# Designing a minibinder for a Diploptera punctata SCP domain-containing protein

The target is an SCP domain-containing protein from Diploptera punctata.

Target sequence: MNRLIDVRCCNATPSIDIGANYPQIDQCFKDMKAKFGHTGLYLFDHYVFSNESAWQGECIFKKLNLLDTKGKINAAAATDFVKKAWKITEKNILSNITTKCPNITNGALGDEKNQTYAYNRAPMNFIICVYDSINLFCPKDNIIQGKVCTYHVKLLKSFRGQKSVTTRLNKRTSN

Starting binder sequence: DDEDDEDEEEELNYQLFFAIRFALSILQNVPEEAAESAYEFVEAIIDEIDDSDDESVKSEVMKIILKLIERLAEALQ

Modelled complex:
């Protein structure tokens, strides 16, 4: 098990291998292995908010010209990229990505209040927002059935985007 | 009793979110019958982190989910 694919709960979009379709980012993967010794399951020990994942996301978005000169997500470029790369045609999915994902990704160094992360987290958080939008706004007929997807969607609803993680519903079983 | 303005609690919440997400990613490659207790455990963990502000409870849950991930990964090789 050398690669894990994020949980996929919607078959309205194809499964896309970004590396195969955008060879200009191959150097990011080679540099990551050289820099971090990246292998296997323990790549995700710190799970998405690791320096390694943030560094890789920043490298990729720079190669694809998806950041502005301040390191923030270029909303038009990034949403156009993910629309084309994931072949997104479902309107509710695309609307959520376009209106929400650039705005909630504030992990750029110097832009986020009191951030202690070594690398720009905005690209990593943007791609997570894209995957979450696909799974949460999937048309009913395209929902992949099963316990994995039931629990994944439950998890996503509990941690709605990055902003909602800070205000989660901790009163569900209030005394 | 805590307000949600502590960066440490926010970071732990993010780590738990992605640890659970990672466990589910592993579980999607396992037949549901072979992993029924793991699914129930994951659901209970999701409910617990929704309901708890106690950082020590969340830290213990994190240790448990990481142990589950390790065992699931071993079972897949």
């Amino acid at each position: 098990m050398n690669r894990l694919i994020d949980v996929r709960c919607c078959n309205a979009t194809p499964s896309i291998d970004i590396g195969a379709n955008y060879p200009q980012i191959d150097q990011c993967f080679k540099d990551m292995k050289a820099k971090f010794g990246h292998t296997g399951l323990y790549l995700f020990d710190h799970y998405v908010f690791s320096n390694e994942s943030a560094w890789q996301g920043e490298c990729i978005f720079k190669k694809l010209n998806l950041l502005d000169t301040k390191g923030k997500i270029n909303a038009a470029a990034a949403t156009d990229f993910v629309k084309k790369a994931w072949k997104i045609t479902e309107k509710n999915i695309l609307s959520n990505i376009t209106t929400k994902c650039p705005n909630i990704t504030n992990g750029a160094l110097g832009d986020e209040k009191n951030q202690t992360y070594a690398y720009n987290r905005a690209p990593m958080n943007f791609i997570i927002c894209v995957y979450d939008s696909i799974n949460l706004f999937c048309p009913k007929d395209n929902i992949i059935q099963g316990k994995v997807c039931t629990y994944h969607v439950k998890l996503l609803k509990s941690f709605r985007g990055q902003k909602s993680v800070t205000t989660r519903l901790n009163k569900r079983t209030s005394n | 009793d805590d307000e949600d303005d502590e960066d440490e609690e926010e970071e732990l919440n993010y780590q738990l979110f992605f640890a659970i997400r990672f466990a589910l990613s592993i579980l999607q490659n396992v037949p549901e019958e072979a992993a029924e207790s793991a699914y129930e455990f994951v659901e209970a963990i999701i409910d617990e982190i929704d309901d708890s502000d106690d950082e020590s409870v969340k830290s213990e849950v994190m240790k448990i989910i990481l142990k589950l991930i390790e065992r699931l990964a071993e079972a897949l090789q």

All structures and outcomes here come from computation, not from experiment.

## L24F and E43I

Q: Binder L24, on helix 1, rests against target V148, Y151 and H152, while binder E43, on helix 2, hydrogen-bonds to that same tyrosine. Is the L24F/E43I candidate predicted to bind less well than the starting design?

A: Yes, far less well, so the start remains the working design. The candidate has no reliable modelled pose. Phenylalanine may be too bulky and isoleucine cannot make the side-chain hydrogen bond, so either swap could be responsible.

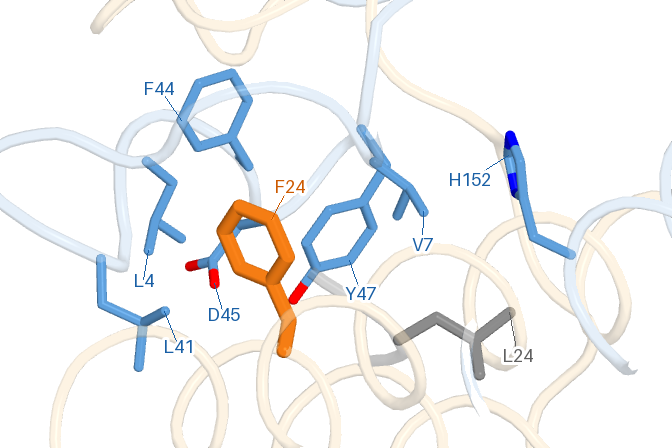
L24F overlaid on the earlier pose near target L4, V7, F44 and H152, with the old side chain gray, the new one orange and target residues blue. The close-ups each come from a single predicted structure, whose polar contacts are dashed; some don't hold up in repeat predictions, and the text doesn't count them.

## N13H and E36I

Q: Binder N13 only grazes target F159 and V165, and binder E36 just reaches target K147. Good or bad for predicted binding: N13H with E36I?

A: Very bad. The candidate cannot be placed on the target with confidence, and both swaps are dropped. The faint original contacts do not explain so large a loss.

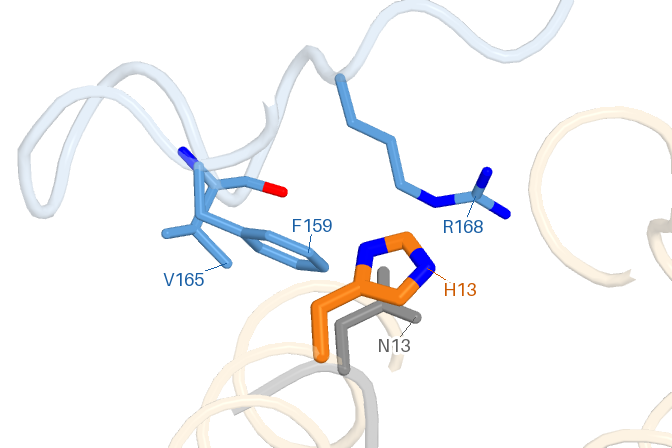
N13H overlaid on the earlier pose, beside target F159, V165 and R168.

## F22K and E43D

Q: Binder F22 lies against target L4, L41 and F44, and binder E43 hydrogen-bonds to target Y151. Is the F22K/E43D candidate predicted to be better, worse or the same as the working design?

A: Far better, and it becomes the working design. In a shifted pose, binder K22 keeps the contact with target L4. Binder D43 still touches target Y151 but trades the hydrogen bond for a salt bridge to target K154. Binder E36 also pairs with target K147, while binder I46 leaves target Y151. Better charge pairing along helix 2 may explain the gain, though neither swap can be credited alone.

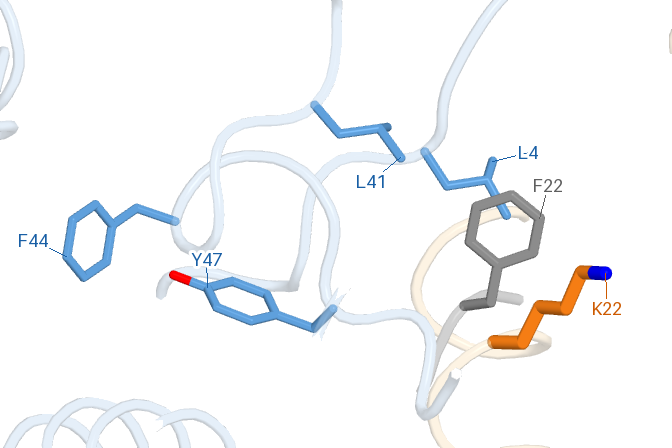
F22K with target L4, L41, F44 and Y47.

## D7K and E10A

Q: Early in helix 1, binder D7 has no lasting target contact, and binder E10 forms a salt bridge with target R168. Is D7K with E10A predicted to improve on the working design?

A: Yes, it is an improvement, and both swaps are carried forward. Binder K7 reaches target K113, while A10 has no steady partner. Target F49 now touches binder R21 instead of Y14. Trimming negative charge from a very acidic stretch may help, but the contacts give no clear reason.

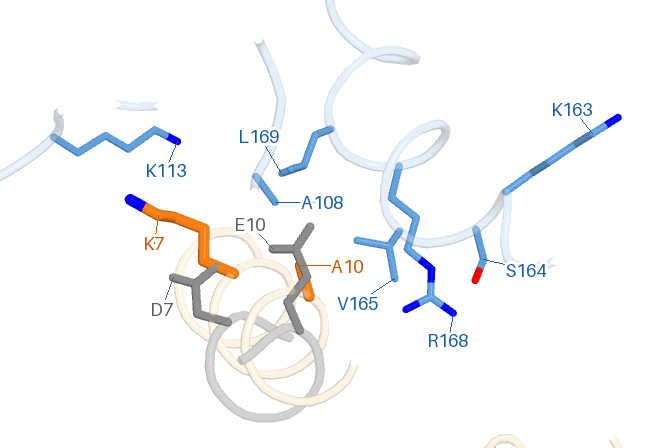
D7K and E10A with target residues including K113, V165 and R168.

## K22E and L24K

Q: Binder K22 touches target L4, and binder L24 nestles among target V148, Y151, H152 and L155. How should the K22E/L24K candidate rank against the working design in predicted binding?

A: Far below it, so neither swap stays. The binder adopts a different pose in which neither new residue holds on to the target. A likely cause is the cost of burying lysine in a largely nonpolar site, although the charge reversal at position 22 may contribute.

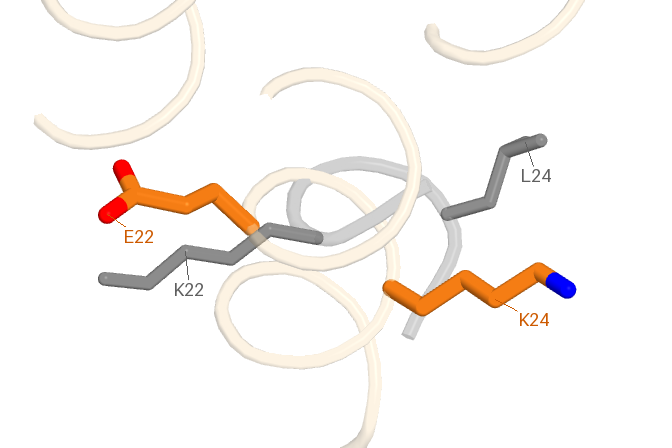
L24K and K22E, with the earlier binder overlaid on the candidate's pose.

## L24W and D47E

Q: Binder L24 fills the space between target V148, Y151, H152 and L155, and binder D47 forms a salt bridge with target K154. Is the L24W/D47E candidate expected to bind less well than the working design?

A: Yes, much less well, and it is set aside. No trustworthy pose emerges. Since D47E preserves the charge, crowding by tryptophan seems the likelier cause, though the swaps are not tested separately.

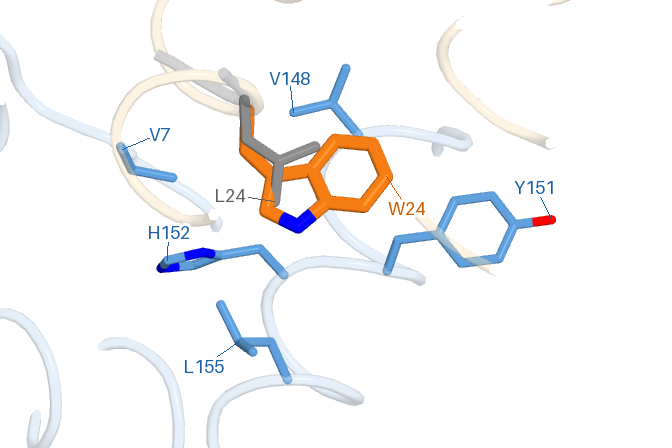
L24W among target V7, V148, Y151, H152 and L155.

## E11K and Y39F

Q: Binder E11 brushes target Y117 and R121, while binder Y39 lies across target K147, V148 and Y151. Good or bad for modelled binding: E11K with Y39F?

A: Bad, so the working design stands. Binder F39 keeps the same neighbours, and K11 has no lasting contact. Binder R21 loses target F49, and binder L24 loses target V148. Lysine may be repelled by target R121, or the tyrosine hydroxyl may matter in a way the contacts do not show.

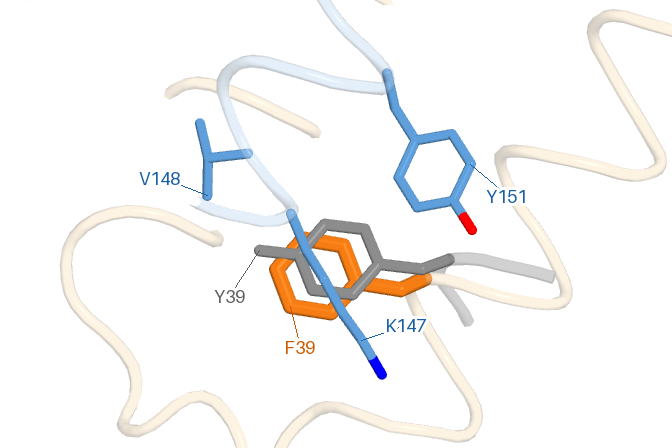
Y39F beside target K147, V148 and Y151.

## K7W and R21Q

Q: Binder K7 touches target K113. Binder R21 forms salt bridges with target D6 and D132 and leans on F49 and H152. Is predicted binding better, worse or the same with K7W and R21Q?

A: Far worse, and both are discarded. The pose moves, with binder W7 meeting target A108 and D111, and binder Q21 meeting target V7, Y47 and H152. New nonpolar contacts form with target F49 and F159, but binder Q28 loses its hydrogen bond to target I5. Neutral glutamine cannot replace the salt bridges, which plausibly accounts for part of the drop.

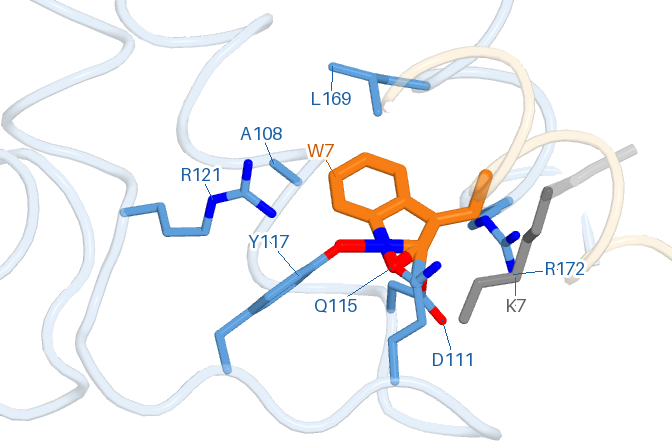
K7W with target residues including A108, D111, Y117 and R121.

## A10L and L24V

Q: Binder A10 has no steady partner, whereas binder L24 contacts target V148, Y151, H152 and L155. Is the A10L/L24V candidate predicted to be an improvement?

A: No, it is a large step backward and is not kept. Its placement on the target is uncertain. Valine is shorter than leucine and less comfortable in a helix, so the site may need leucine's shape as well as its nonpolar character. An effect of A10L cannot be excluded.

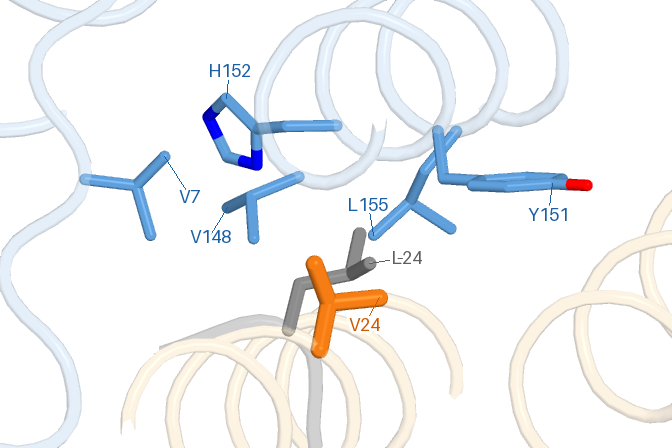
L24V among target V7, V148, Y151, H152 and L155.

## E3Q and F17Y

Q: Binder E3 makes no lasting contact, and binder F17 sits against target L155, L156 and F159. Where should the E3Q/F17Y candidate rank against the working design in computed binding?

A: About level with it, and the working design is unchanged. Binder Q3 remains free, while Y17 keeps the ring's contacts and adds a hydrogen bond to target D132. That bond may only repay the cost of taking the hydroxyl out of water.

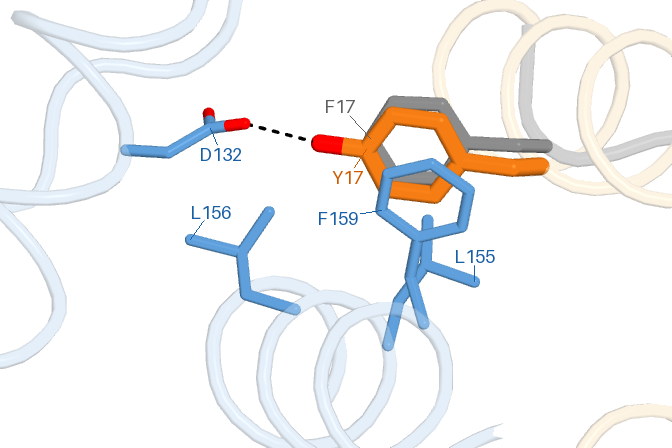
F17Y with target D132, L155, L156 and F159.

## K7Q and Q28E

Q: Binder K7 contacts target K113. Binder Q28 hydrogen-bonds to the backbone of target I5 and touches V7 and V148. Is the K7Q/Q28E candidate predicted to bind less well than the working design?

A: Yes, far less well, so both swaps are dropped. The pose shifts, binder Q7 has no stable partner, and E28 retains only target V148. Charged glutamate cannot donate a hydrogen bond as glutamine does, which may explain the lost backbone link. The change at position 7 could also matter.

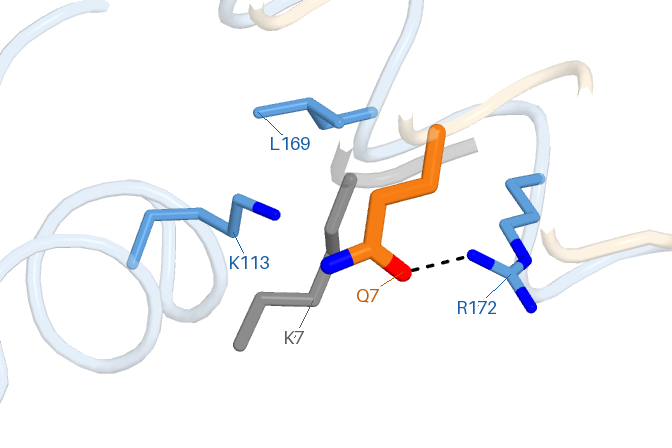
K7Q with target K113, L169 and R172.

## Y14E and S25K

Q: Binder Y14 rests on target L109 and F159, and binder S25 skims target I5, D6, V7 and F49. Good or bad for predicted binding: Y14E with S25K?

A: Very bad, and neither is kept. In a displaced pose, binder E14 forms a salt bridge with target R160, and binder K25 touches target Y47. Binder R21, L24 and Q28 lose target F49, V148 and V7, respectively. Removing the ring and lengthening a small side chain may together unseat helix 1.

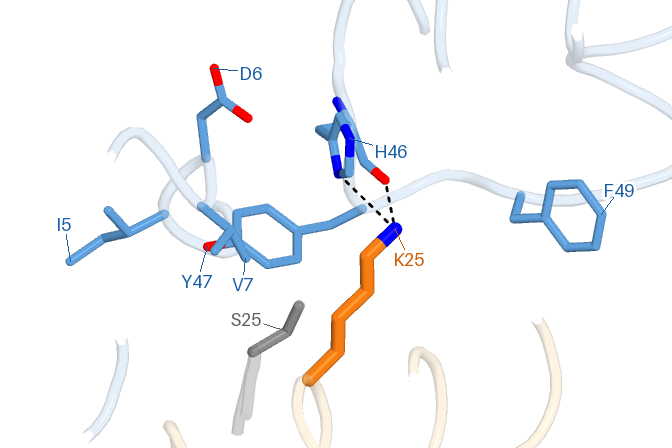
S25K near target I5, D6, V7, H46, Y47 and F49.

## A10Q and R21I

Q: Binder A10 lacks a regular contact, while binder R21 pairs with target D6 and D132. Is the A10Q/R21I candidate expected to bind better, worse or the same as the working design?

A: Far worse, and it is set aside without a dependable pose. Isoleucine offers no charge to the target's aspartates. Together with the R21Q candidate, this suggests that the arginine matters, although each carries a second swap.

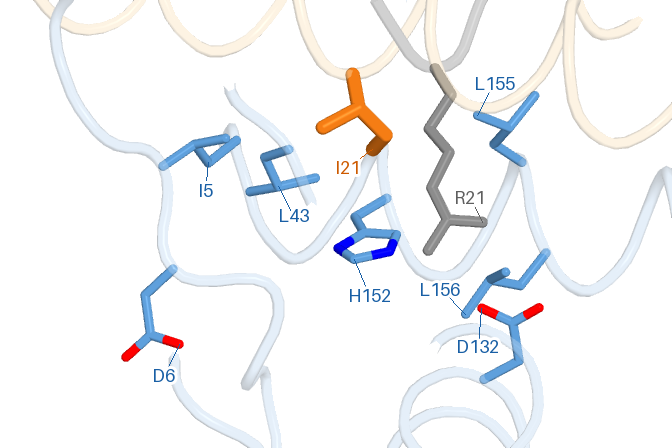
R21I with target residues including D6, D132 and H152.

## Y14E and S25R

Q: Binder Y14 contacts target L109 and F159, and the small binder S25 lies close to target I5, D6, V7 and F49. Is Y14E with S25R predicted to improve on the working design?

A: No, it is a long step backward and is discarded. The pose slides, putting binder E14 against target F49 and binder R25 against target I5 and D6. Binder R21, K22 and Q28 lose target F49, L4 and V7, respectively. Both Y14E candidates put a long, basic residue at position 25, so ring loss and crowding remain inseparable explanations.

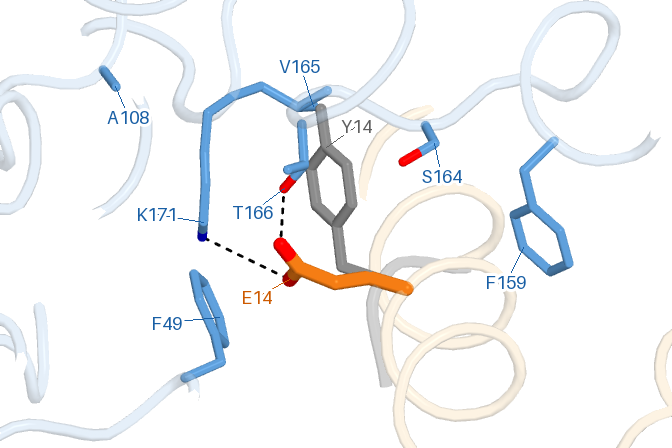
Y14E with target residues including F49, F159 and V165.

## I20H and Y39L

Q: Binder I20 presses on target L155, and binder Y39 covers target K147, V148 and Y151. How should the I20H/Y39L candidate rank against the working design in modelled binding?

A: Far below it, so the working design stays. No convincing arrangement of the complex appears. Histidine may be too polar beside target L155, and leucine may cover less surface than an aromatic ring.

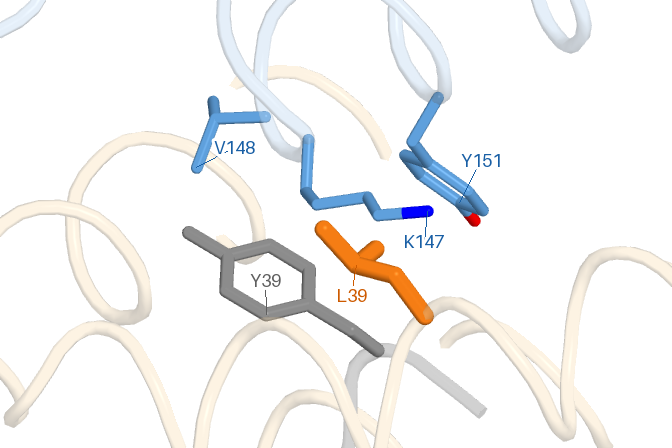
Y39L beside target K147, V148 and Y151.

## E9Y and L24F

Q: Binder E9 forms a salt bridge with target R168, and binder L24 sits among target V148, Y151, H152 and L155. Is the E9Y/L24F candidate predicted to bind less well than the working design?

A: Yes, much less well, and it is not kept. As with the earlier L24F candidate, the pose is unresolved. The repeat points toward a poor fit for phenylalanine, though E9Y also removes the charge needed for a salt bridge.

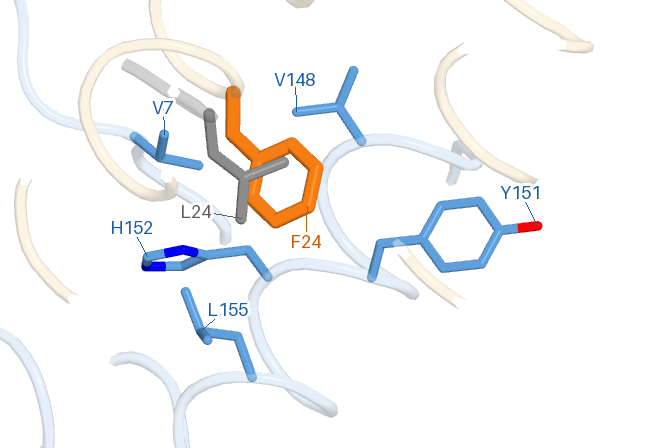
L24F among target V7, V148, Y151, H152 and L155.

## The final design: D7K, E10A, F22K and E43D

The best design carries D7K, E10A, F22K and E43D. It is predicted to bind far better than the start, and its interface is modelled with confidence.

Final binder sequence: DDEDDEKEEAELNYQLFFAIRKALSILQNVPEEAAESAYEFVDAIIDEIDDSDDESVKSEVMKIILKLIERLAEALQ

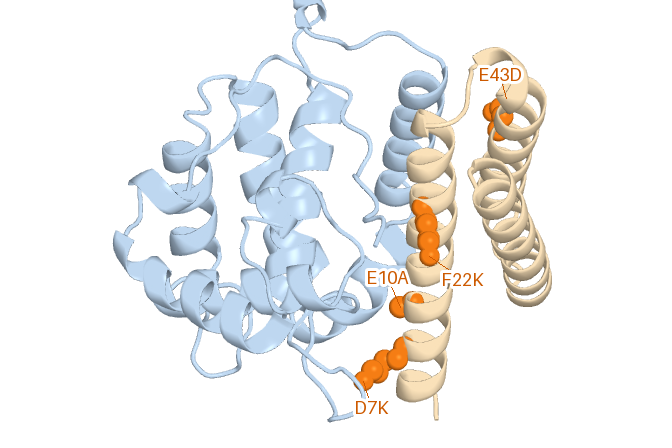
The whole final complex, with the target pale blue, the binder pale orange and the side chains changed from the start as orange spheres.

## What this target wants from a binder

The predictions favor a nonpolar face on helix 1. Binder Y14, F17 and I20 together cover target L109, L155, L156 and F159, while binder F18 meets target F49 and I128. Tyrosine also appears acceptable at position 17. Leucine is favored at binder position 24, since every candidate with a larger, smaller or charged residue there fares far worse.

Polar anchors complete this face: binder R21 pairs with target D6 and D132, and binder Q28 hydrogen-bonds to the backbone of target I5. Lysines at binder positions 7 and 22 and alanine at 10 accompany the predicted gains.

On helix 2, the predictions favor tyrosine at binder position 39 and acidic side chains facing the target's lysines, with binder E36 meeting target K147 and binder D43 and D47 meeting target K154.

Because the swaps come in pairs, preferences at single positions are inferences. With that caution, the predictions argue against replacing binder L24, removing the charge at 21, putting glutamate at 14 or 28, or placing a long, basic side chain at 25.